# Mutating a nanobody against an Enterococcus NifU domain protein

The target is the NIF system FeS cluster assembly NifU N-terminal domain-containing protein from Enterococcus.

Target sequence: MKRIKDLQELVSYFSEDKTFIHDGYYRIRILDKETIELAFLVAGPCGDTLVHPQITVTLTESSALAIKLIDMYVTPPLFLTREESNKQEIDQQLDKLIEKFINIKNKNTTYS

Starting nanobody, numbered sequentially along the chain: EVQLVESGGGLVQAGGSLRLSCVASGIGANIDGMAWYRQPPGNERDWVATIAGEMILYADSVKGRFTVSRDNAKNTLYLQMNSLEPEDTATYYCWDRYARIWGQGTLVTVSS

Predicted complex (target, then binder):
Amino acid sequence: MKRIKDLQELVSYFSEDKTFIHDGYYRIRILDKETIELAFLVAGPCGDTLVHPQITVTLTESSALAIKLIDMYVTPPLFLTREESNKQEIDQQLDKLIEKFINIKNKNTTYS
Amino acid sequence: EVQLVESGGGLVQAGGSLRLSCVASGIGANIDGMAWYRQPPGNERDWVATIAGEMILYADSVKGRFTVSRDNAKNTLYLQMNSLEPEDTATYYCWDRYARIWGQGTLVTVSS
């Protein structure tokens, strides 16, 4: 599946240290051997950074499943845990975030 | 400053094996979060394999044939390449996800 390949390549390129590129911060955390966490972050009002969004994904050779989403830059903050009623929304948000990472990877040639 | 030096490339017959090494040195070097890429002649650089934390990932084209590993005492990342095919001909690079640097590369030529 294209999502699986895209995520494997993104994990291999980005690190847990958030990095400012073009329009915000990008980070991918490896939580365990089958779980990753992708985040786009923006500057918050107090000099902190806020996830917009952060998505937790189970990633195996045969599966890429968004299981949790947090968005702290919207009002009220959005928290989703995957269930039947929201699975289409969380999957769409994951695809959007993946595309955002791929696009910014392609633009990041000026930093290497 | 981080430096990455790949070695172990050379000319090998199809069906043969090679073991590549990537030695990381300098302040900030971290072999725990590194990946192998390759650039075939006249083509873009493609992801090959990653070892990062507990996650070990391989591109579909090398699964079952290549094995990534590390030796923390020697600060060295390895790529064991078995059952080599002419399509594996490329310059192989290691990538440090934290330092955002590439090594100089080591050429692998697989003849039929």

All structures and binding changes described here are computational predictions, not experimental observations.

## Trial 1: Leu58, Tyr95 and Leu100

The nanobody receives leucine in place of Tyr58 in CDR2, with tyrosine in place of Trp95 and leucine in place of Arg100 in CDR3. The modelled interface deteriorates, so the starting sequence remains the working design. Tyr95 preserves tryptophan's contacts with target Tyr13, but Leu100 cannot form arginine's hydrogen bond to target Thr19, and position 58 loses a marginal contact with target Gln8. The cost cannot be assigned to any one mutation.

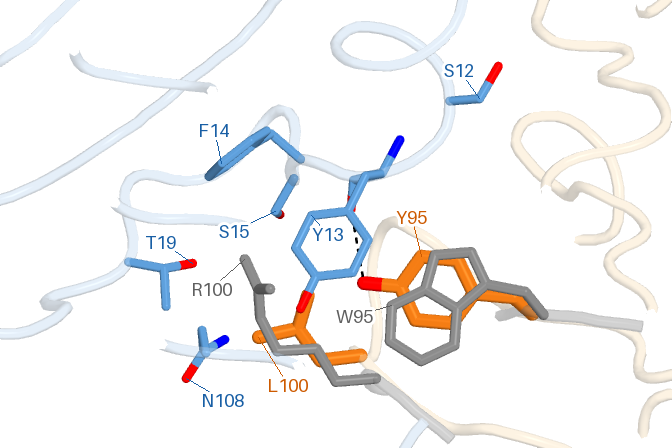
Leucine in place of Arg100 and tyrosine in place of Trp95 near target Tyr13, Ser15 and Thr19, with old side chains gray, new ones orange and target residues blue. The close-ups each come from a single predicted structure, whose polar contacts are dashed; some don't hold up in repeat predictions, and the text doesn't count them.

## Trial 2: Gln57

Glutamine in place of Leu57, in CDR2, is predicted to boost binding and is carried forward. Leucine rests against Gln8 and Val11 of a target helix. Glutamine gives up Val11 but adds a hydrogen bond to Gln8, a plausible source of the gain. Hydrogen bonding to target Ser12 also shifts, from the nanobody's Trp47 and Thr50 to its Tyr37 and Trp95.

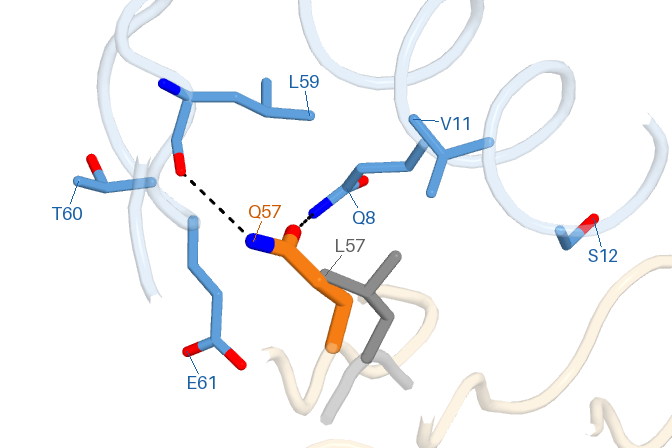
Glutamine in place of Leu57, with target Gln8, Val11 and Ser12.

## Trial 3: Val55 and Arg58

Valine in place of Met55 and arginine in place of Tyr58, both in CDR2, are predicted to be strongly deleterious. The nanobody can no longer be placed reliably. In the working design, Met55 lies against target Ile30, Lys33, Glu34 and Ile36, while Tyr58 only grazes the target. Valine may be too short for methionine's patch, though the arginine could also be responsible.

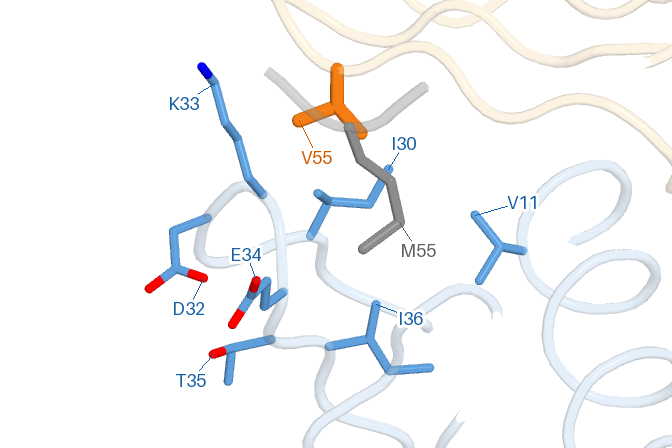
Valine in place of Met55, with target Ile30, Lys33, Glu34 and Ile36.

## Trial 4: Val31, Arg98 and Lys99

This trial puts valine in place of Ile31 in CDR1, and arginine in place of Tyr98 and lysine in place of Ala99 in CDR3. The modelled interface improves, and all three enter the working design. Position 98 stays against target Ser15 and trades its contacts with Glu16 for a salt bridge to Asp17 in the same target loop. Positions 31 and 99 make no lasting contact before or after, so Arg98 is the likeliest contributor, although it is not tested alone.

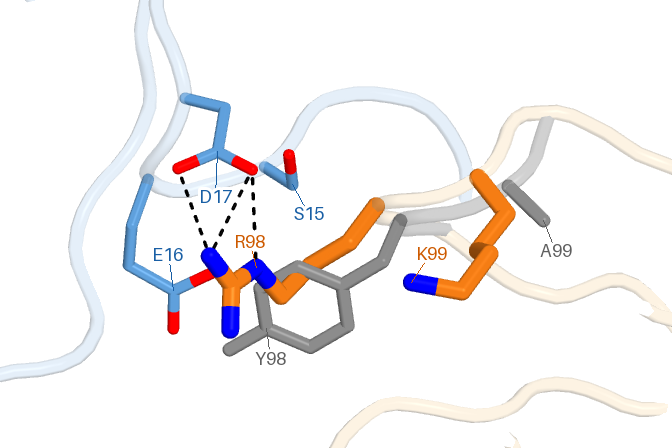
Arginine in place of Tyr98 and lysine in place of Ala99, with target Ser15, Glu16 and Asp17.

## Trial 5: Trp100

Tryptophan in place of Arg100 is predicted to diminish binding sharply. Here the arginine hydrogen-bonds to both the backbone and side chain of target Tyr13. Tryptophan keeps the backbone bond and spreads over target Tyr13, Phe14, Thr19 and Ile21. Broader packing apparently does not make up for losing a flexible, charged donor, though the contacts hardly explain so large a decline.

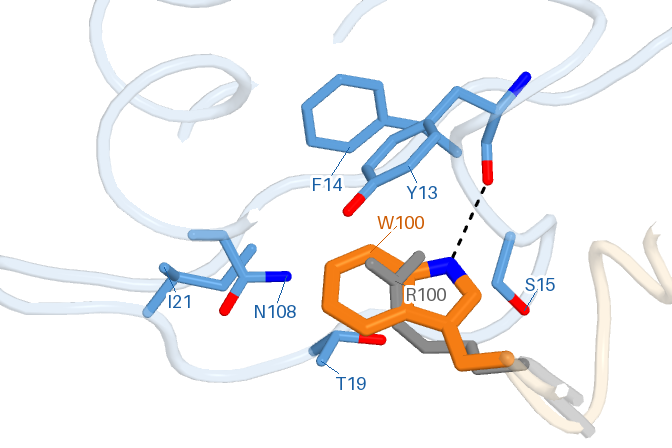
Tryptophan in place of Arg100, with target Tyr13, Phe14, Thr19 and Ile21.

## Trial 6: Tyr55

Tyrosine in place of Met55 is predicted to be neutral, and methionine stays. The ring retains target Ile30, Lys33 and Ile36, leaves Glu34 and reaches Val11 and Leu59. This largely hydrophobic patch seems to accept either a flexible chain or an aromatic ring.

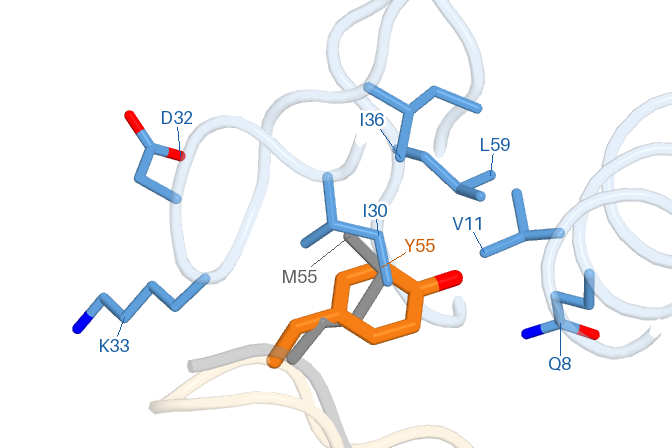
Tyrosine in place of Met55, with target Val11, Ile30, Lys33, Ile36 and Leu59.

## Trial 7: Asp50 and Glu98

With aspartate in place of Thr50 in CDR2 and glutamate in place of Arg98, the modelled interface deteriorates severely. No dependable binding geometry emerges. Thr50 had sat against target Ser12, where a charge may be costly to bury, and glutamate cannot maintain Arg98's salt bridge to target Asp17. The two effects cannot be separated.

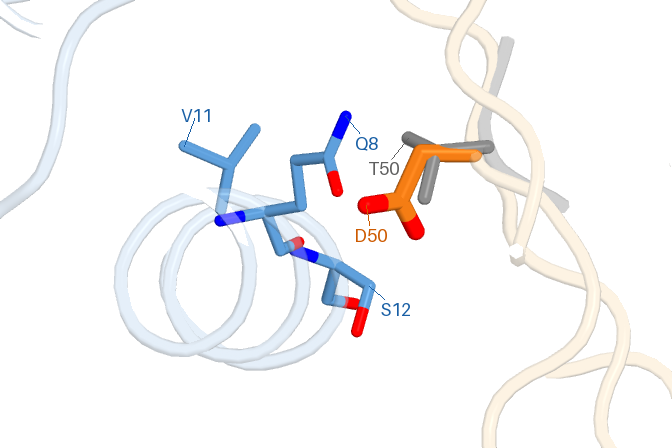
Aspartate in place of Thr50, overlaid on the earlier pose, with target Gln8, Val11 and Ser12.

## Trial 8: Arg35 and Ile57

Arginine in place of Ala35, in CDR1, together with isoleucine in place of Gln57 is predicted to be highly deleterious. The nanobody's position becomes uncertain. Small Ala35 had fitted against target Ser12, which may leave no room for arginine. Isoleucine also lacks the amide that bonds to target Gln8, but the similarly nonpolar starting leucine supports a defined complex, so suspicion falls mainly on Arg35.

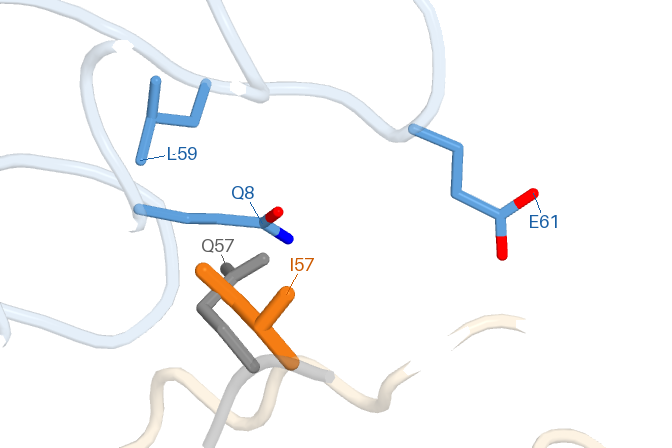
Isoleucine in place of Gln57, with target Gln8, Leu59 and Glu61.

## Trial 9: His95

A large loss of binding is predicted for histidine in place of Trp95. The model finds no convincing arrangement of the complex. Tryptophan had packed against target Tyr13 and hydrogen-bonded to the backbone of Ser12 and Tyr13. Histidine can also donate a hydrogen bond, but its smaller, more polar ring probably lacks the reach and surface needed.

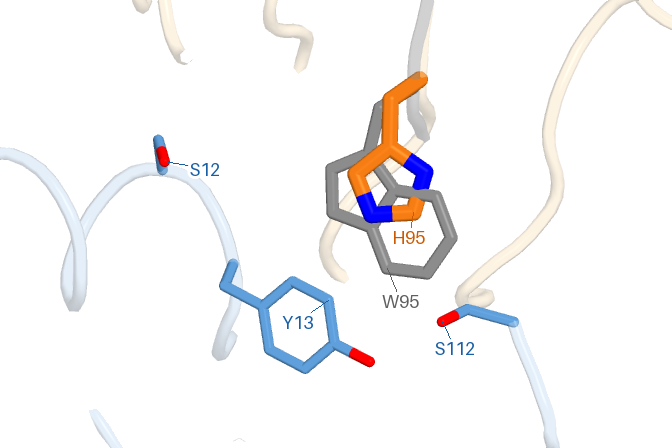
Histidine in place of Trp95, overlaid on the earlier pose, with target Ser12 and Tyr13.

## Trial 10: Phe97 and Gly100

Phenylalanine in place of Arg97 and glycine in place of Arg100, both in CDR3, are predicted to diminish binding greatly. The nanobody has no well-defined placement. Arg97 had bonded to the backbone of target Val11 and Phe14 and formed a salt bridge with Glu16, while Arg100 had bonded to target Tyr13. Neither new residue has a side chain capable of these interactions.

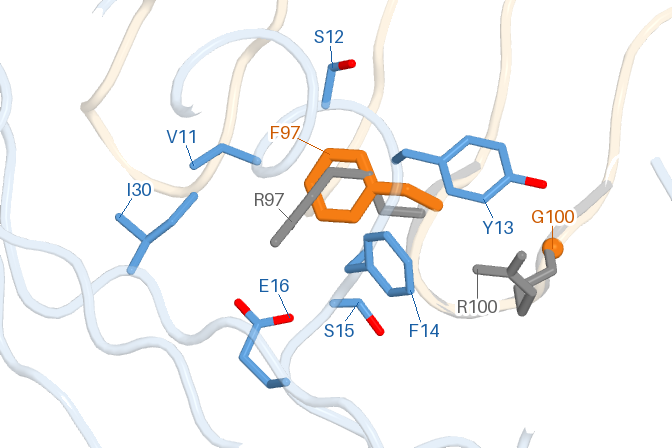
Phenylalanine in place of Arg97 and glycine in place of Arg100, overlaid on the earlier pose, with target Val11, Tyr13, Phe14 and Glu16.

## Trial 11: Val97

The modelled interface deteriorates drastically with valine in place of Arg97. This mutation alone leaves the binding mode unresolved. Backbone carbonyls near a helix end often lack partners, and arginine's guanidinium group can serve those of target Val11 and Phe14 while pairing with Glu16. Short, nonpolar valine can do neither, which probably explains the loss.

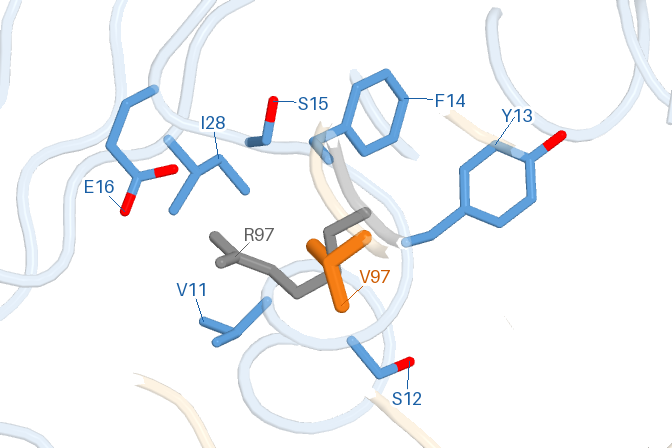
Valine in place of Arg97, overlaid on the earlier pose, with target Val11, Phe14 and Glu16.

## Trial 12: Leu57 and Asp98

Leucine in place of Gln57 and aspartate in place of Arg98 are predicted to be beneficial, and both join the working design. Leu57 still touches target Gln8, without the hydrogen bond. Asp98 forgoes the salt bridge to target Asp17 but hydrogen-bonds to Ser15 and the backbone of Glu16. The nanobody's Trp47 and Thr50 also regain their bonds to target Ser12.

Because leucine ranked below glutamine earlier, Asp98 is the likelier source of the gain, though it is not isolated. Both charges at position 98 have now accompanied improvements, suggesting that fit to the target loop matters more than sign.

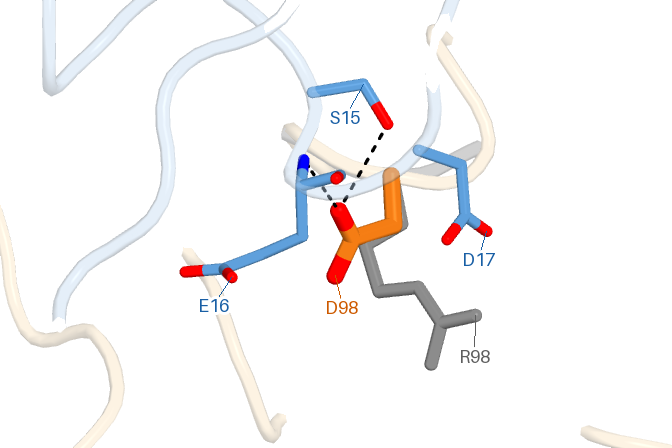
Aspartate in place of Arg98, with target Ser15, Glu16 and Asp17.

## Trial 13: Tyr95

On its own, tyrosine in place of Trp95 is predicted to diminish binding. Both rings lie against target Tyr13 and bond to its backbone, so these contacts do not explain the difference. Tryptophan's larger ring system may simply fill the space better. This mutation may thus account for some of the decline in trial 1.

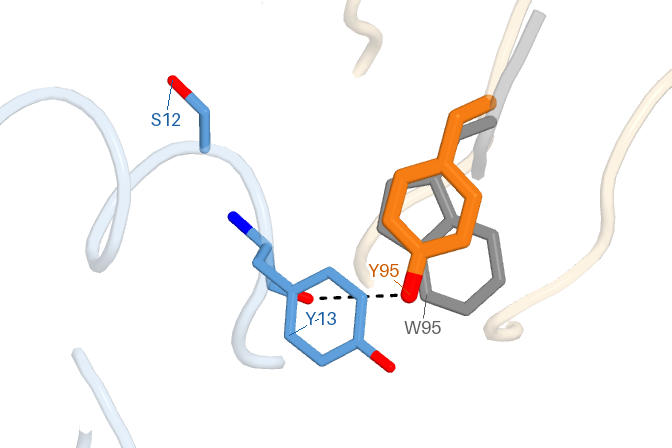
Tyrosine in place of Trp95, with target Ser12 and Tyr13.

## Trial 14: Ile55 and Val97

Isoleucine in place of Met55, combined with valine in place of Arg97, is predicted to be severely deleterious. No credible complex results. Valine removes arginine's polar network, which in this working design includes the backbone of target Ile28. Since Val97 alone was already very costly, little can be inferred about isoleucine's fit against target Ile30 and Ile36.

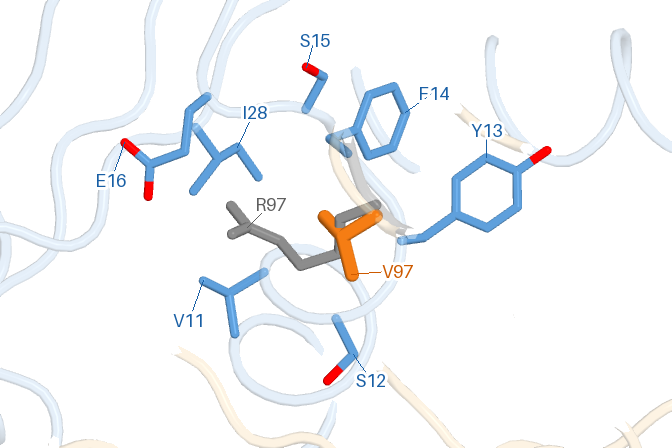
Valine in place of Arg97, overlaid on the earlier pose, with target Val11, Phe14, Glu16 and Ile28.

## Trial 15: Tyr50, Arg52 and Tyr100

The mutations are tyrosine in place of Thr50, arginine in place of Ala52 in CDR2, and tyrosine in place of Arg100. The modelled interface deteriorates greatly. How the nanobody would dock is unclear. Thr50 had bonded to target Ser12, Ala52 had brushed target Ile30, and Arg100 had leaned on target Thr19. Enlarging two small residues may crowd the interface, but any of the three mutations could contribute.

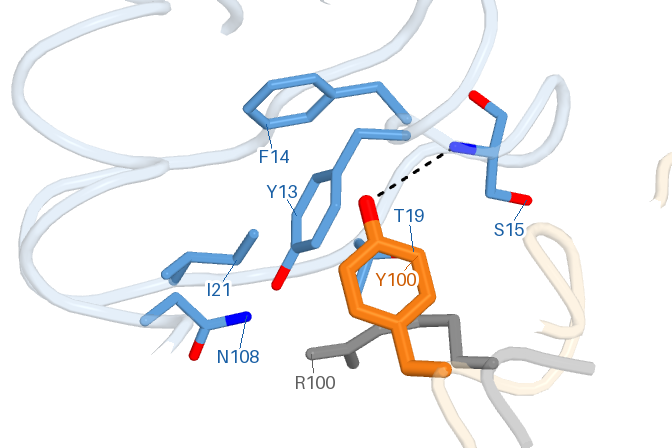
Tyrosine in place of Arg100, with target Tyr13, Phe14 and Thr19.

## Trial 16: Tyr97

Tyrosine in place of Arg97 is predicted to diminish binding substantially. The nanobody adopts a different pose, in which Tyr97 touches target Phe79 and has none of arginine's bonds to target Val11, Phe14, Ile28 or Glu16. A neutral hydroxyl seems a poor substitute for a charged group that donates hydrogen bonds in several directions.

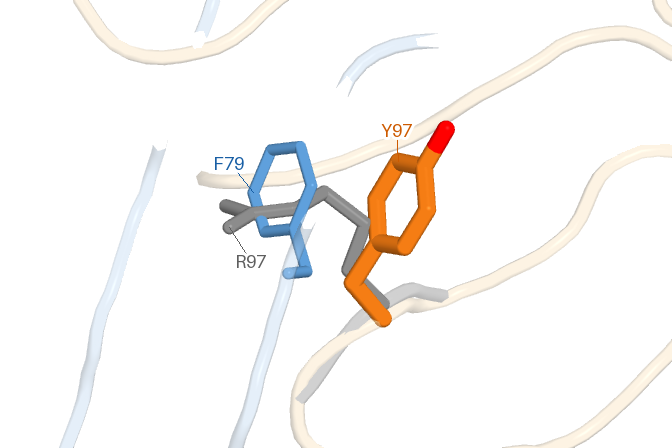
Tyrosine in place of Arg97 beside target Phe79, with the previous binder overlaid on the new pose.

## Trial 17: Asn54, Ser55 and Trp97

Asparagine in place of Glu54 in CDR2, serine in place of Met55 and tryptophan in place of Arg97 are together predicted to be highly deleterious. The model settles on no trustworthy orientation. Glu54 had rested on target Lys33, and serine offers little to cover target Ile30 and Ile36. Judging from earlier trials, losing Arg97's bonds could suffice to explain the result.

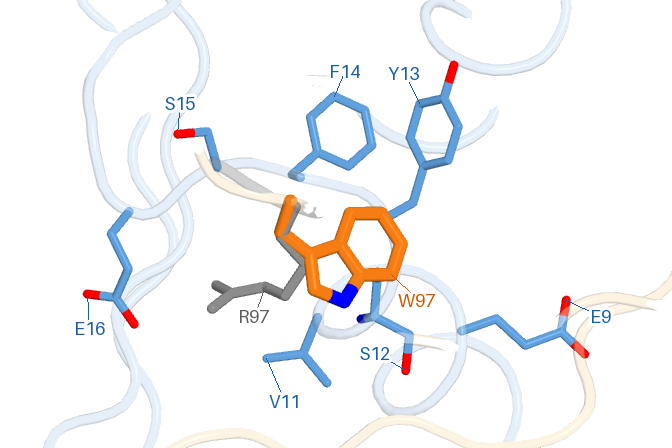
Tryptophan in place of Arg97, overlaid on the earlier pose, with target Val11, Phe14 and Glu16.

## Trial 18: Val95

With valine in place of Trp95, the modelled interface deteriorates steeply. The complex cannot be modelled with confidence. Valine has neither a broad ring to lay against target Tyr13 nor a side-chain donor for its backbone. Alongside histidine and tyrosine, this points to a need for a large aromatic residue.

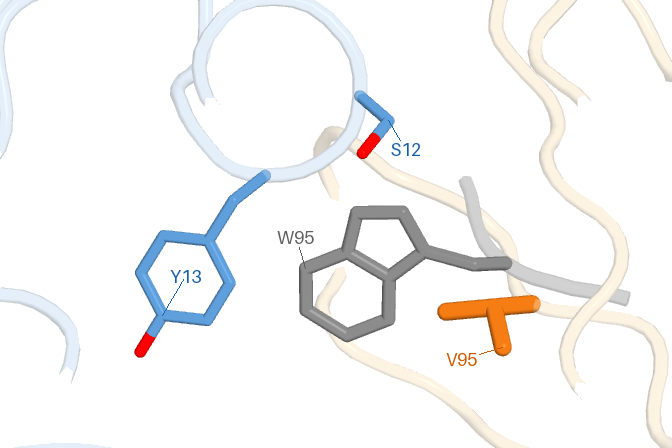
Valine in place of Trp95, with target Ser12 and Tyr13.

## Trial 19: Leu50, Ile52 and Tyr97

Leucine in place of Thr50, isoleucine in place of Ala52 and tyrosine in place of Arg97 are predicted to diminish binding heavily. The nanobody binds in another pose, with Leu50 skimming target Gln8 and Leu59, Ile52 against target Lys33, and Tyr97 against target Ile30. These contacts apparently cannot replace threonine's bond to target Ser12 and arginine's polar network. Tyr97 alone also changed the pose, so the other mutations remain hard to judge.

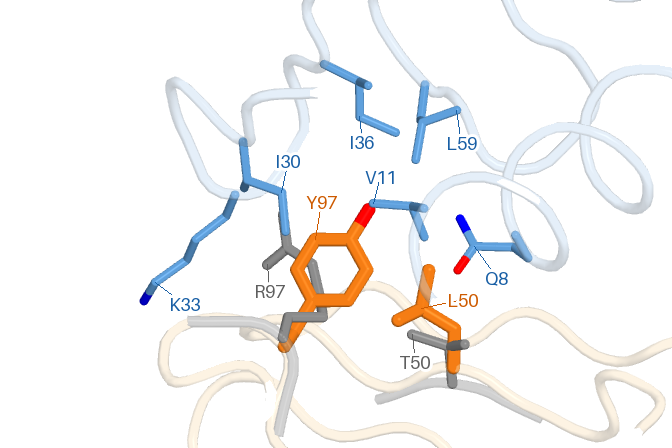
Tyrosine in place of Arg97 and leucine in place of Thr50 near target Gln8, Ile30 and Leu59, with the previous binder overlaid on the new pose.

## The resulting design

The best design is that of trial 12. It carries valine in place of Ile31, aspartate in place of Tyr98 and lysine in place of Ala99, with position 57 back to leucine. Its interface is confidently modelled and is predicted to be far better than the starting one.

Final sequence: EVQLVESGGGLVQAGGSLRLSCVASGIGANVDGMAWYRQPPGNERDWVATIAGEMILYADSVKGRFTVSRDNAKNTLYLQMNSLEPEDTATYYCWDRDKRIWGQGTLVTVSS

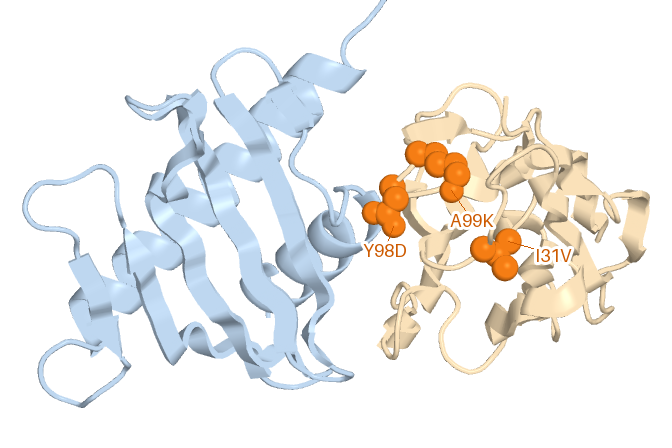
The final complex, with the target pale blue, the nanobody pale orange and side chains that differ from the start as orange spheres.

## What the target wants from a binder

The predictions favor a binder that grips the target's helix around Ser12 and Tyr13 and the loop that follows. The clearest requirements are in CDR3: arginine at 97, to engage Glu16 and the backbone of Val11, Phe14 and Ile28 on the target, and tryptophan at 95, against target Tyr13. Every variant that replaces either ranks lower. Arginine is also preferred to tryptophan at 100. At 98, polar contact with the target's Ser15 to Asp17 loop appears useful, with aspartate present in the best design.

Elsewhere, the predictions favor keeping framework Trp47 and CDR2 Thr50 bonded to target Ser12, with Glu54 beside target Lys33. Methionine or tyrosine at 55 covers target Ile30 and Ile36, and leucine or glutamine at 57 meets target Gln8. Bulky or charged replacements at 35, 50 and 52, and shorter or branched ones at 55, look best avoided, though they appear only in combinations. Above all, the models discourage exchanging well-placed hydrogen bonds for hydrophobic bulk.